Tuning a nanobody against gamma-glutamylcyclotransferase

The target is a gamma-glutamylcyclotransferase from Cyanophyceae: MRVFVYGTLKPGERFHQSYCADRLTSAQPAIARGQLFHLSLCGYPAMIVGDRQVRGFLLSFTEPSILSNLDWLEDYDPNSSPELNDYNRQEIEVFDTDGNSLGQAWAYIMNPERVRANGGIDLIDGWWEGNKY

The starting nanobody is: EVQLVESGGGLVQPGGSLRLSCVGSGRTSDIHSMGWYRQAPGQEPEFLARITVKGRIKYADSVKGRFTISRDLAKSTVYLQMDYLKPEDTAVYYCNAQLADRYKEAWGQGTQVTVSS

In silico complex, binder last:
């Protein structure tokens, strides 16, 4: 089970220890295609579909049940219509820092309209740090 | 381990207001959400309100419009503002926290609210 994280779940960020650390088998720097925003009204980031680089980590877990806990944090309901969720979980291609594909991983993606509604601030370098906000 | 301590309960006249507080301590980074329940003698516990660390709020229909939940994330504290209180609001009010492990939770000791002339 592999998840690309770009925000509060990254090593050293607010939710990593509680949701990831005890079940984690590996973490490595990674890049995905998209656009990254800080949601000024929420205090956490969101990634949308796009062609720029989002920098984060590829996290690997042995237990598939980790997705249930991450879905709970992100308030994602797989049985709901996508427009009703804030984030939707989808598989995306992930790359190492040299540009080599690492294959598919799960990621939480926000609809661009919701990013605008939550005061999204474009993070042009594709990197979010919780301590800046 | 997360510990919860409620405060702000007491005696109030019908139509009055109270503000409950619940302070979390210990491994508060494990908290997914905090909320309030109440229980009158001989009754089942009743859910009232909940707010998650991402800011989503849910209210029971019985208290919508009269009760307001809010939070201070930096202090791991939630508040329940209770307005236009009625004698039927008399109960022990409990704070609850759901944790990052969705099968774990913490409860406070409770605070008595009595609405009476």
């Amino acid at each position: 089970m592999r998840v690309f994280v770009y925000g509060t779940l990254k090593p050293g960020e607010r939710f990593h220890q509680s949701y990831c650390a005890d079940r984690l088998t590996s973490a490595q720097p990674a890049i995905a295609r998209g656009q990254l925003f800080h949601l000024s009204l929420c205090g956490y980031p969101a990634m949308i579909v796009g062609d720029r680089q989002v920098r984060g980590f590829l996290l690997s877990f042995t237990e598939p049940s980790i997705l249930s806990n991450l879905d709970w944090l992100e308030d994602y309901d797989p049985n709901s219509s996508p427009e009703l969720n804030d984030y939707n979980r989808q598989e995306i291609e992930v790359f190492d820092t040299d540009g080599n594909s690492l294959g598919q991983a799960w990621a939480y993606i926000m609809n661009p309209e919701r990013v605008r509604a939550n005061g999204g601030i474009d993070l042009i370098d594709g990197w979010w740090e919780g301590n800046k906000y | 381990e997360v510990q919860l301590v409620e405060s702000g309960g007491g005696l109030v006249q019908p139509g009055g207001s109270l503000r409950l507080s619940c302070v979390g301590s210990g491994r508060t980074s494990d908290i997914h959400s905090m909320g309030w329940y109440r229980q009158a003698p001989g009754q089942e516990p009743e859910f009232l309100a909940r707010i998650t660390v991402k800011g989503r709020i849910k209210y029971a229909d019985s208290v919508k419009g009269r009760f307001t939940i809010s939070r201070d994330l930096a202090k791991s504290t939630v508040y329940l503002q209770m307005d236009y209180l009625k004698p039927e609001d008399t109960a022990v009010y409990y704070c609850n926290a759901q944790l990052a492990d969705r099968y774990k939770e913490a409860w406070g000791q409770g605070t008595q609210v009595t609405v009476s002339s």

The site combines two helical stretches of the target, one bearing F15, S18 and Y19, the other S68, W72, L73 and E74, with Y44 and the acidic loop residues D75 and D86. Numbering is sequential along each chain and follows no antibody scheme. Every structure and binding outcome here is computed, not measured. Each trial modifies the template, meaning the best design so far.

Trial 1 makes H32→W in CDR1 and R102→L in CDR3. Both old residues rest against target W72; H32 hydrogen-bonds to its backbone, and R102 to target S68. Does the variant bind less well than the template? Prediction: yes, far less well. No reliable complex emerges, so neither substitution can be singled out.

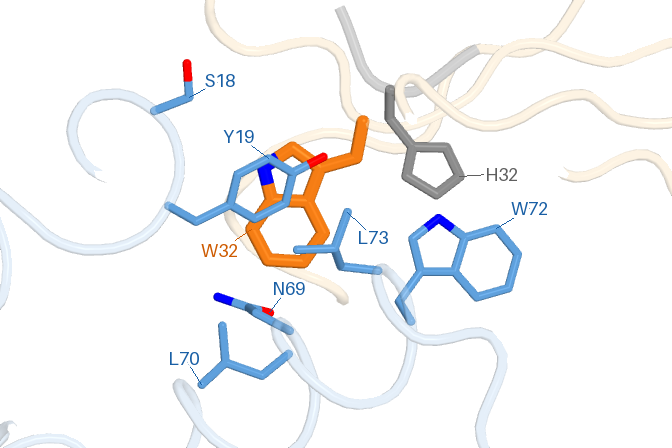
H32→W near target Y19 and W72, with the old side chain gray, the new one orange and target residues blue. These views use one predicted model apiece and draw its polar contacts as dashes; the discussion ignores those that don't recur across predictions.

Trial 2 makes A100→I in CDR3, where alanine touches target S18 and Y19. True or false: this favors binding. Prediction: true, and it becomes the template. Isoleucine also reaches target N69, and binder K54 gains target F15. The fuller packing probably outweighs hydrogen bonds lost from binder S29 and R102.

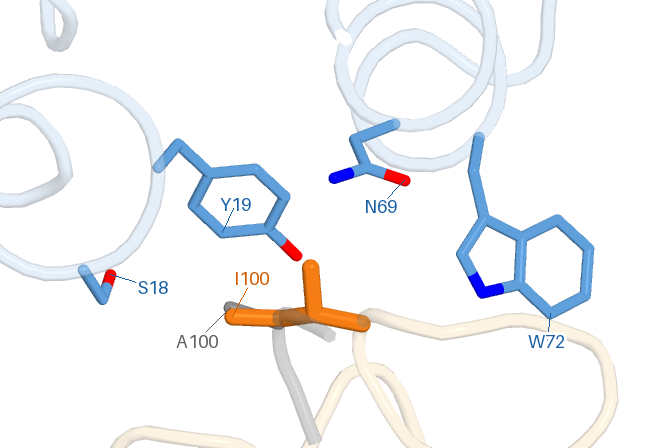
A100→I beside target S18, Y19 and N69.

Trial 3 pairs L99→V with I100→M. The backbone of L99 hydrogen-bonds to target W72, while I100 meets target S18, Y19 and N69. How does the variant stack up against the template? Prediction: far behind. Its placement is too uncertain to reveal why.

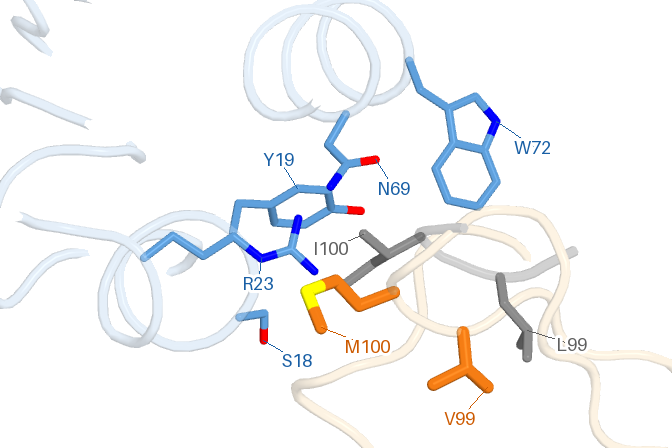
L99→V and I100→M near target Y19, N69 and W72.

Trial 4 makes R56→Y in CDR2, where arginine forms salt bridges with target D75 and D86. Is this change favorable? Prediction: no, unfavorable. Tyrosine lies against target E74 and D75, but a neutral ring is probably a poor replacement for a positive charge beside these acids.

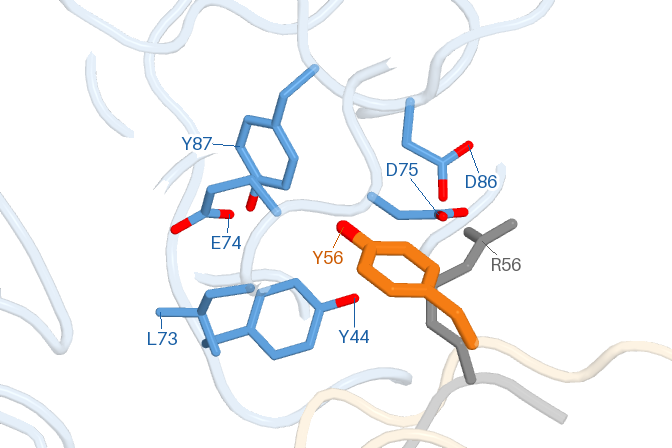
R56→Y beside target E74, D75 and D86.

Trial 5 combines H32→F and I100→M, replacing the histidine bonded to target W72 and the isoleucine spanning target S18, Y19 and N69. A help, a hindrance, or neither? Prediction: a major hindrance. No dependable binding mode appears. Phenylalanine cannot supply histidine's hydrogen bond, though methionine may equally be responsible.

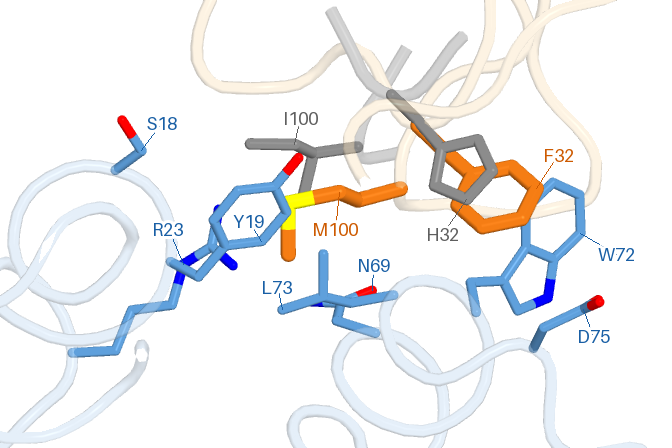
H32→F and I100→M near target Y19, N69 and W72.

Trial 6 makes H32→N and R56→K. Histidine bonds to the backbone of target W72, and arginine pairs with target D75 and D86. What is the impact on binding strength? Prediction: it increases, and both substitutions join the template. Asparagine stays against W72 but hydrogen-bonds to target Y19, while lysine keeps both salt bridges. The new bond may help, though the two effects cannot be separated.

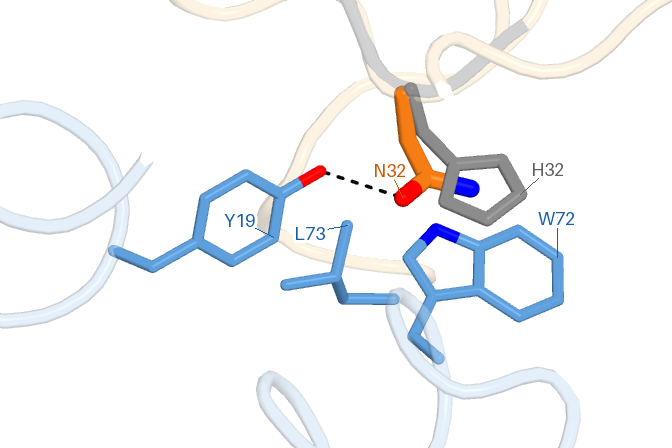
H32→N beside target Y19, W72 and L73.

Trial 7 makes I100→A and E105→Q in CDR3. I100 touches target S18, Y19 and N69; E105 has no lasting contact. Does the variant bind less well? Prediction: yes, less well. Alanine loses N69 and binder V53 loses a backbone bond to target R14, although CDR1 gains hydrogen bonds. Given trial 2, reduced packing is the likely cause.

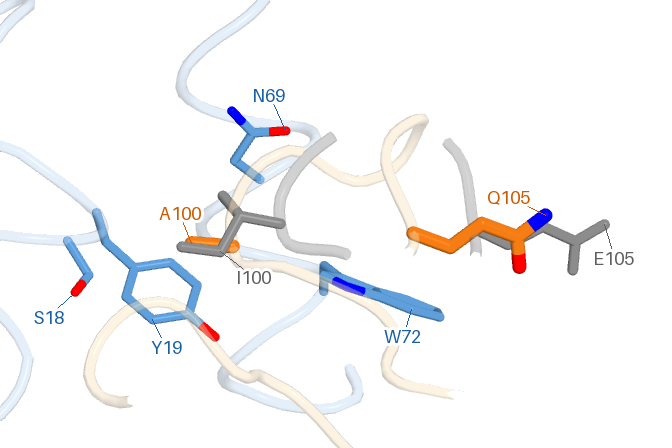
I100→A and E105→Q with target S18, Y19 and N69.

Trial 8 makes T52→R in CDR2, where threonine has no consistent target partner. True or false: this favors binding. Prediction: true, and the template takes it on. Arginine lies against target W72 and D75 and hydrogen-bonds to the W72 backbone, while binder N32 gains a bond to W72. The long, positive side chain seems to cross a gap that threonine cannot.

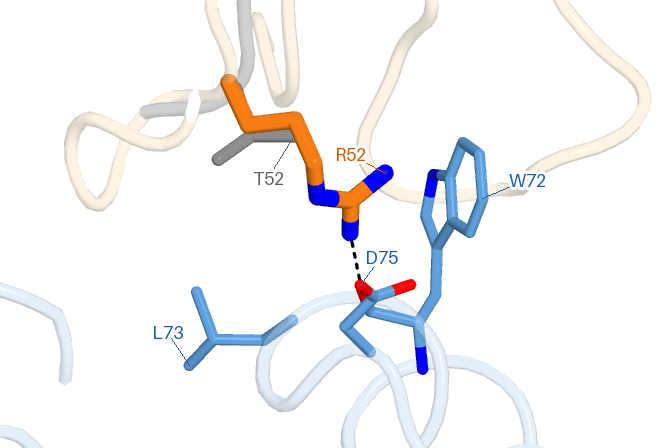
T52→R beside target W72, L73 and D75.

Trial 9 pairs V53→R with D101→Y. V53 touches target F15 and bonds through its backbone to target R14; D101 grazes target N69. How does the variant compare with the template? Prediction: far behind. R53 meets target F15 and Y19 but loses the R14 bond, Y101 makes only glancing contact, and binder N32, I100 and R102 each lose an interaction. Repulsion from R14 may contribute, but neither substitution is tested alone.

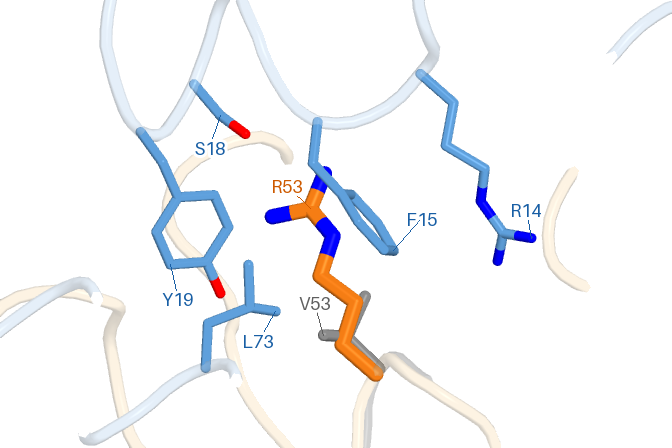
V53→R near target R14, F15 and Y19.

Trial 10 makes L99→I, where leucine contacts target W72 through a backbone hydrogen bond. Is this a favorable change? Prediction: no, strongly unfavorable. That bond survives, but binder R102 loses its bond to target S68. The contacts hardly explain so large a drop; branching nearer the backbone may reshape CDR3, which would also fit the valine in trial 3.

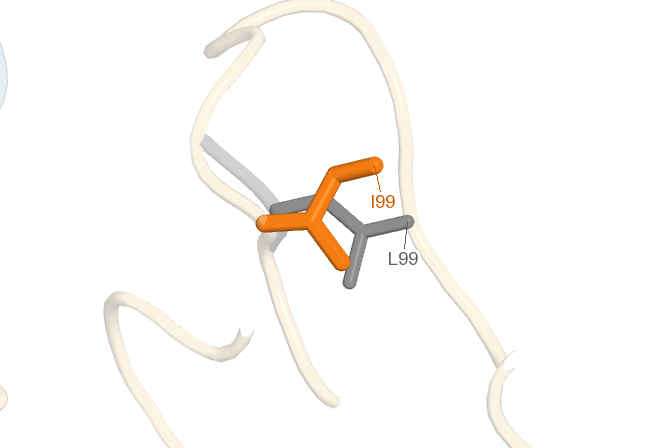
L99→I, with no target residue near enough to draw.

Trial 11 makes K54→Y and R102→L. K54 lies against target F15, Y44 and L73 and forms a salt bridge with E74; R102 engages target S68 and W72. Help, hindrance, or neither? Prediction: a severe hindrance. The nanobody finds no convincing position. Both substitutions remove a long, positive side chain, and either loss could matter.

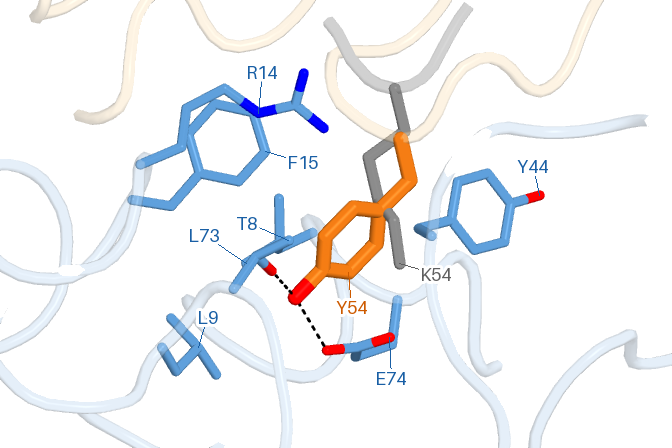
K54→Y among target F15, Y44, L73 and E74.

Trial 12 combines N32→A and S33→I. N32 hydrogen-bonds to target Y19 and W72, while S33 has no stable contact. What happens to binding strength? Prediction: it decreases sharply. There is no trustworthy complex to inspect. Losing asparagine's bonds is a plausible cause, as is crowding by isoleucine.

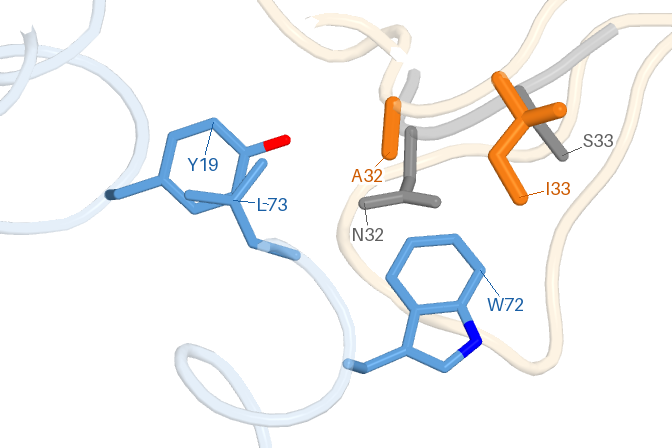
N32→A and S33→I near target Y19 and W72.

Trial 13 makes S29→T in CDR1, where serine just brushes target S18. Does the variant bind less well? Prediction: no, about as well, and the template stays. Threonine brushes S18 too, so its extra methyl group apparently finds little to do.

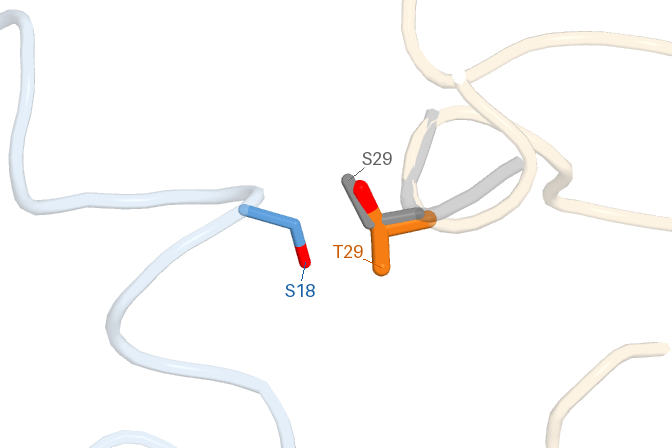
S29→T beside target S18.

Trial 14 makes D30→Q and S33→V, replacing CDR1 residues that hold no steady contact in the template. True or false: the pair favors binding. Prediction: true, and both are carried forward. Q30 skims target S18, V33 settles against target W72, and binder N32 shifts its W72 bond to the backbone. Extra nonpolar cover for the tryptophan may explain the gain, though glutamine could share the credit.

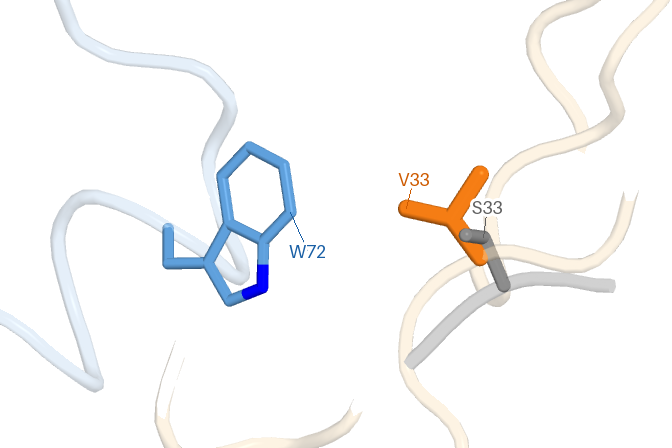
S33→V beside target W72.

Trial 15 pairs V53→I with K56→I. V53 engages target R14 and F15, while K56 by now only grazes target D86. How does the variant stack up? Prediction: behind the template. I53 keeps valine's contacts, and I56 lightly touches target Y44 and D86. The contacts say little, but losing positive charge near the acidic loops would echo trial 4.

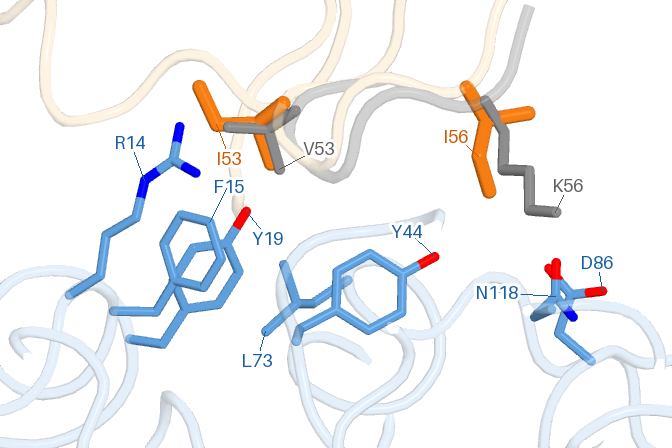
V53→I and K56→I near target R14, F15, Y44 and D86.

Trial 16 repeats I100→A and E105→Q on the current template, where I100 still spans target S18, Y19 and N69 and E105 remains unengaged. Is the change favorable here? Prediction: no, unfavorable. Alanine again loses N69, and binder R52 stops packing against target W72. New backbone bonds from binder S29 and R102 apparently cannot compensate.

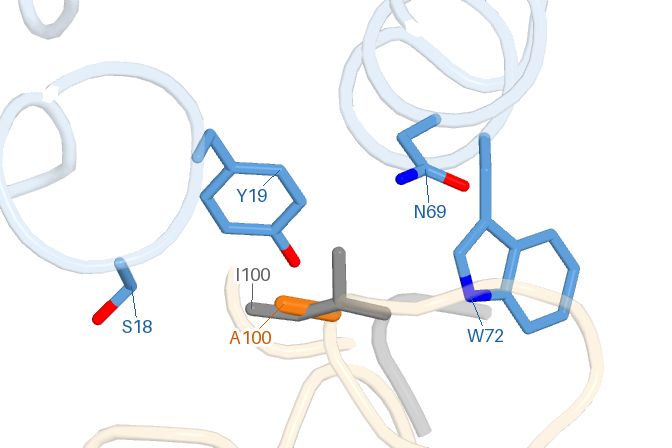
I100→A beside target S18, Y19 and N69.

Trial 17 makes I100→Y at that same patch of target S18, Y19 and N69. A help, a hindrance, or neither? Prediction: a large hindrance. Tyrosine packs only against Y19, though its backbone bonds to N69. Binder N32 loses its bond to Y19 and binder K54 loses target F15, suggesting that the ring is too bulky and shifts the interface.

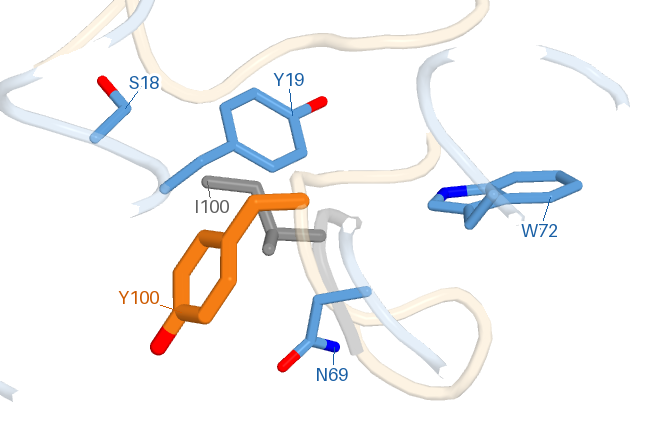
I100→Y near target S18, Y19, N69 and W72.

The best design comes from trial 14 and is predicted to bind far better than the start. It carries D30→Q, H32→N, S33→V, T52→R, R56→K and A100→I: EVQLVESGGGLVQPGGSLRLSCVGSGRTSQINVMGWYRQAPGQEPEFLARIRVKGKIKYADSVKGRFTISRDLAKSTVYLQMDYLKPEDTAVYYCNAQLIDRYKEAWGQGTQVTVSS

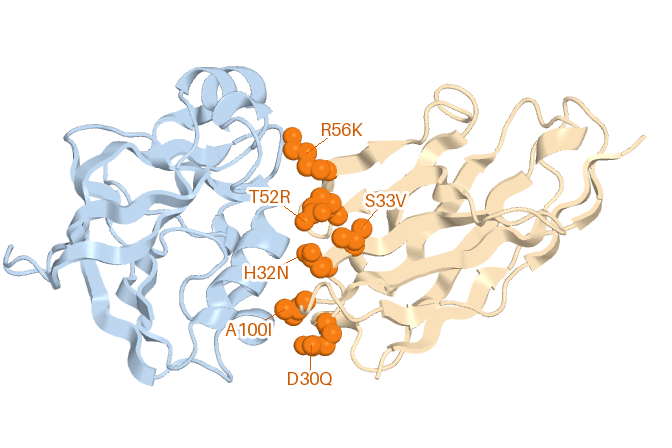
The final complex, with the target pale blue, the binder pale orange and side chains that differ from the start as orange spheres.

The predictions favor a binder that surrounds target W72 from all three CDRs. Binder N32, V33, R52, Q98 and R102 press against it, while N32, R52 and the backbone of L99 add hydrogen bonds. That suggests a small polar residue at 32, a compact nonpolar one at 33, and long arginines at 52 and 102. Position 100 prefers isoleucine, which reaches further than alanine without tyrosine's bulk. In CDR2, V53 covers target F15, and positive side chains at 52, 54 and 56 suit the acidic patch of target E74, D75 and D86.

The predictions argue against tyrosine at 56 or 100 and isoleucine at 99. With less certainty, since these come only in pairs, they also disfavor large nonpolar rings or alanine at 32, arginine at 53, methionine at 100, and giving up K54 or R102.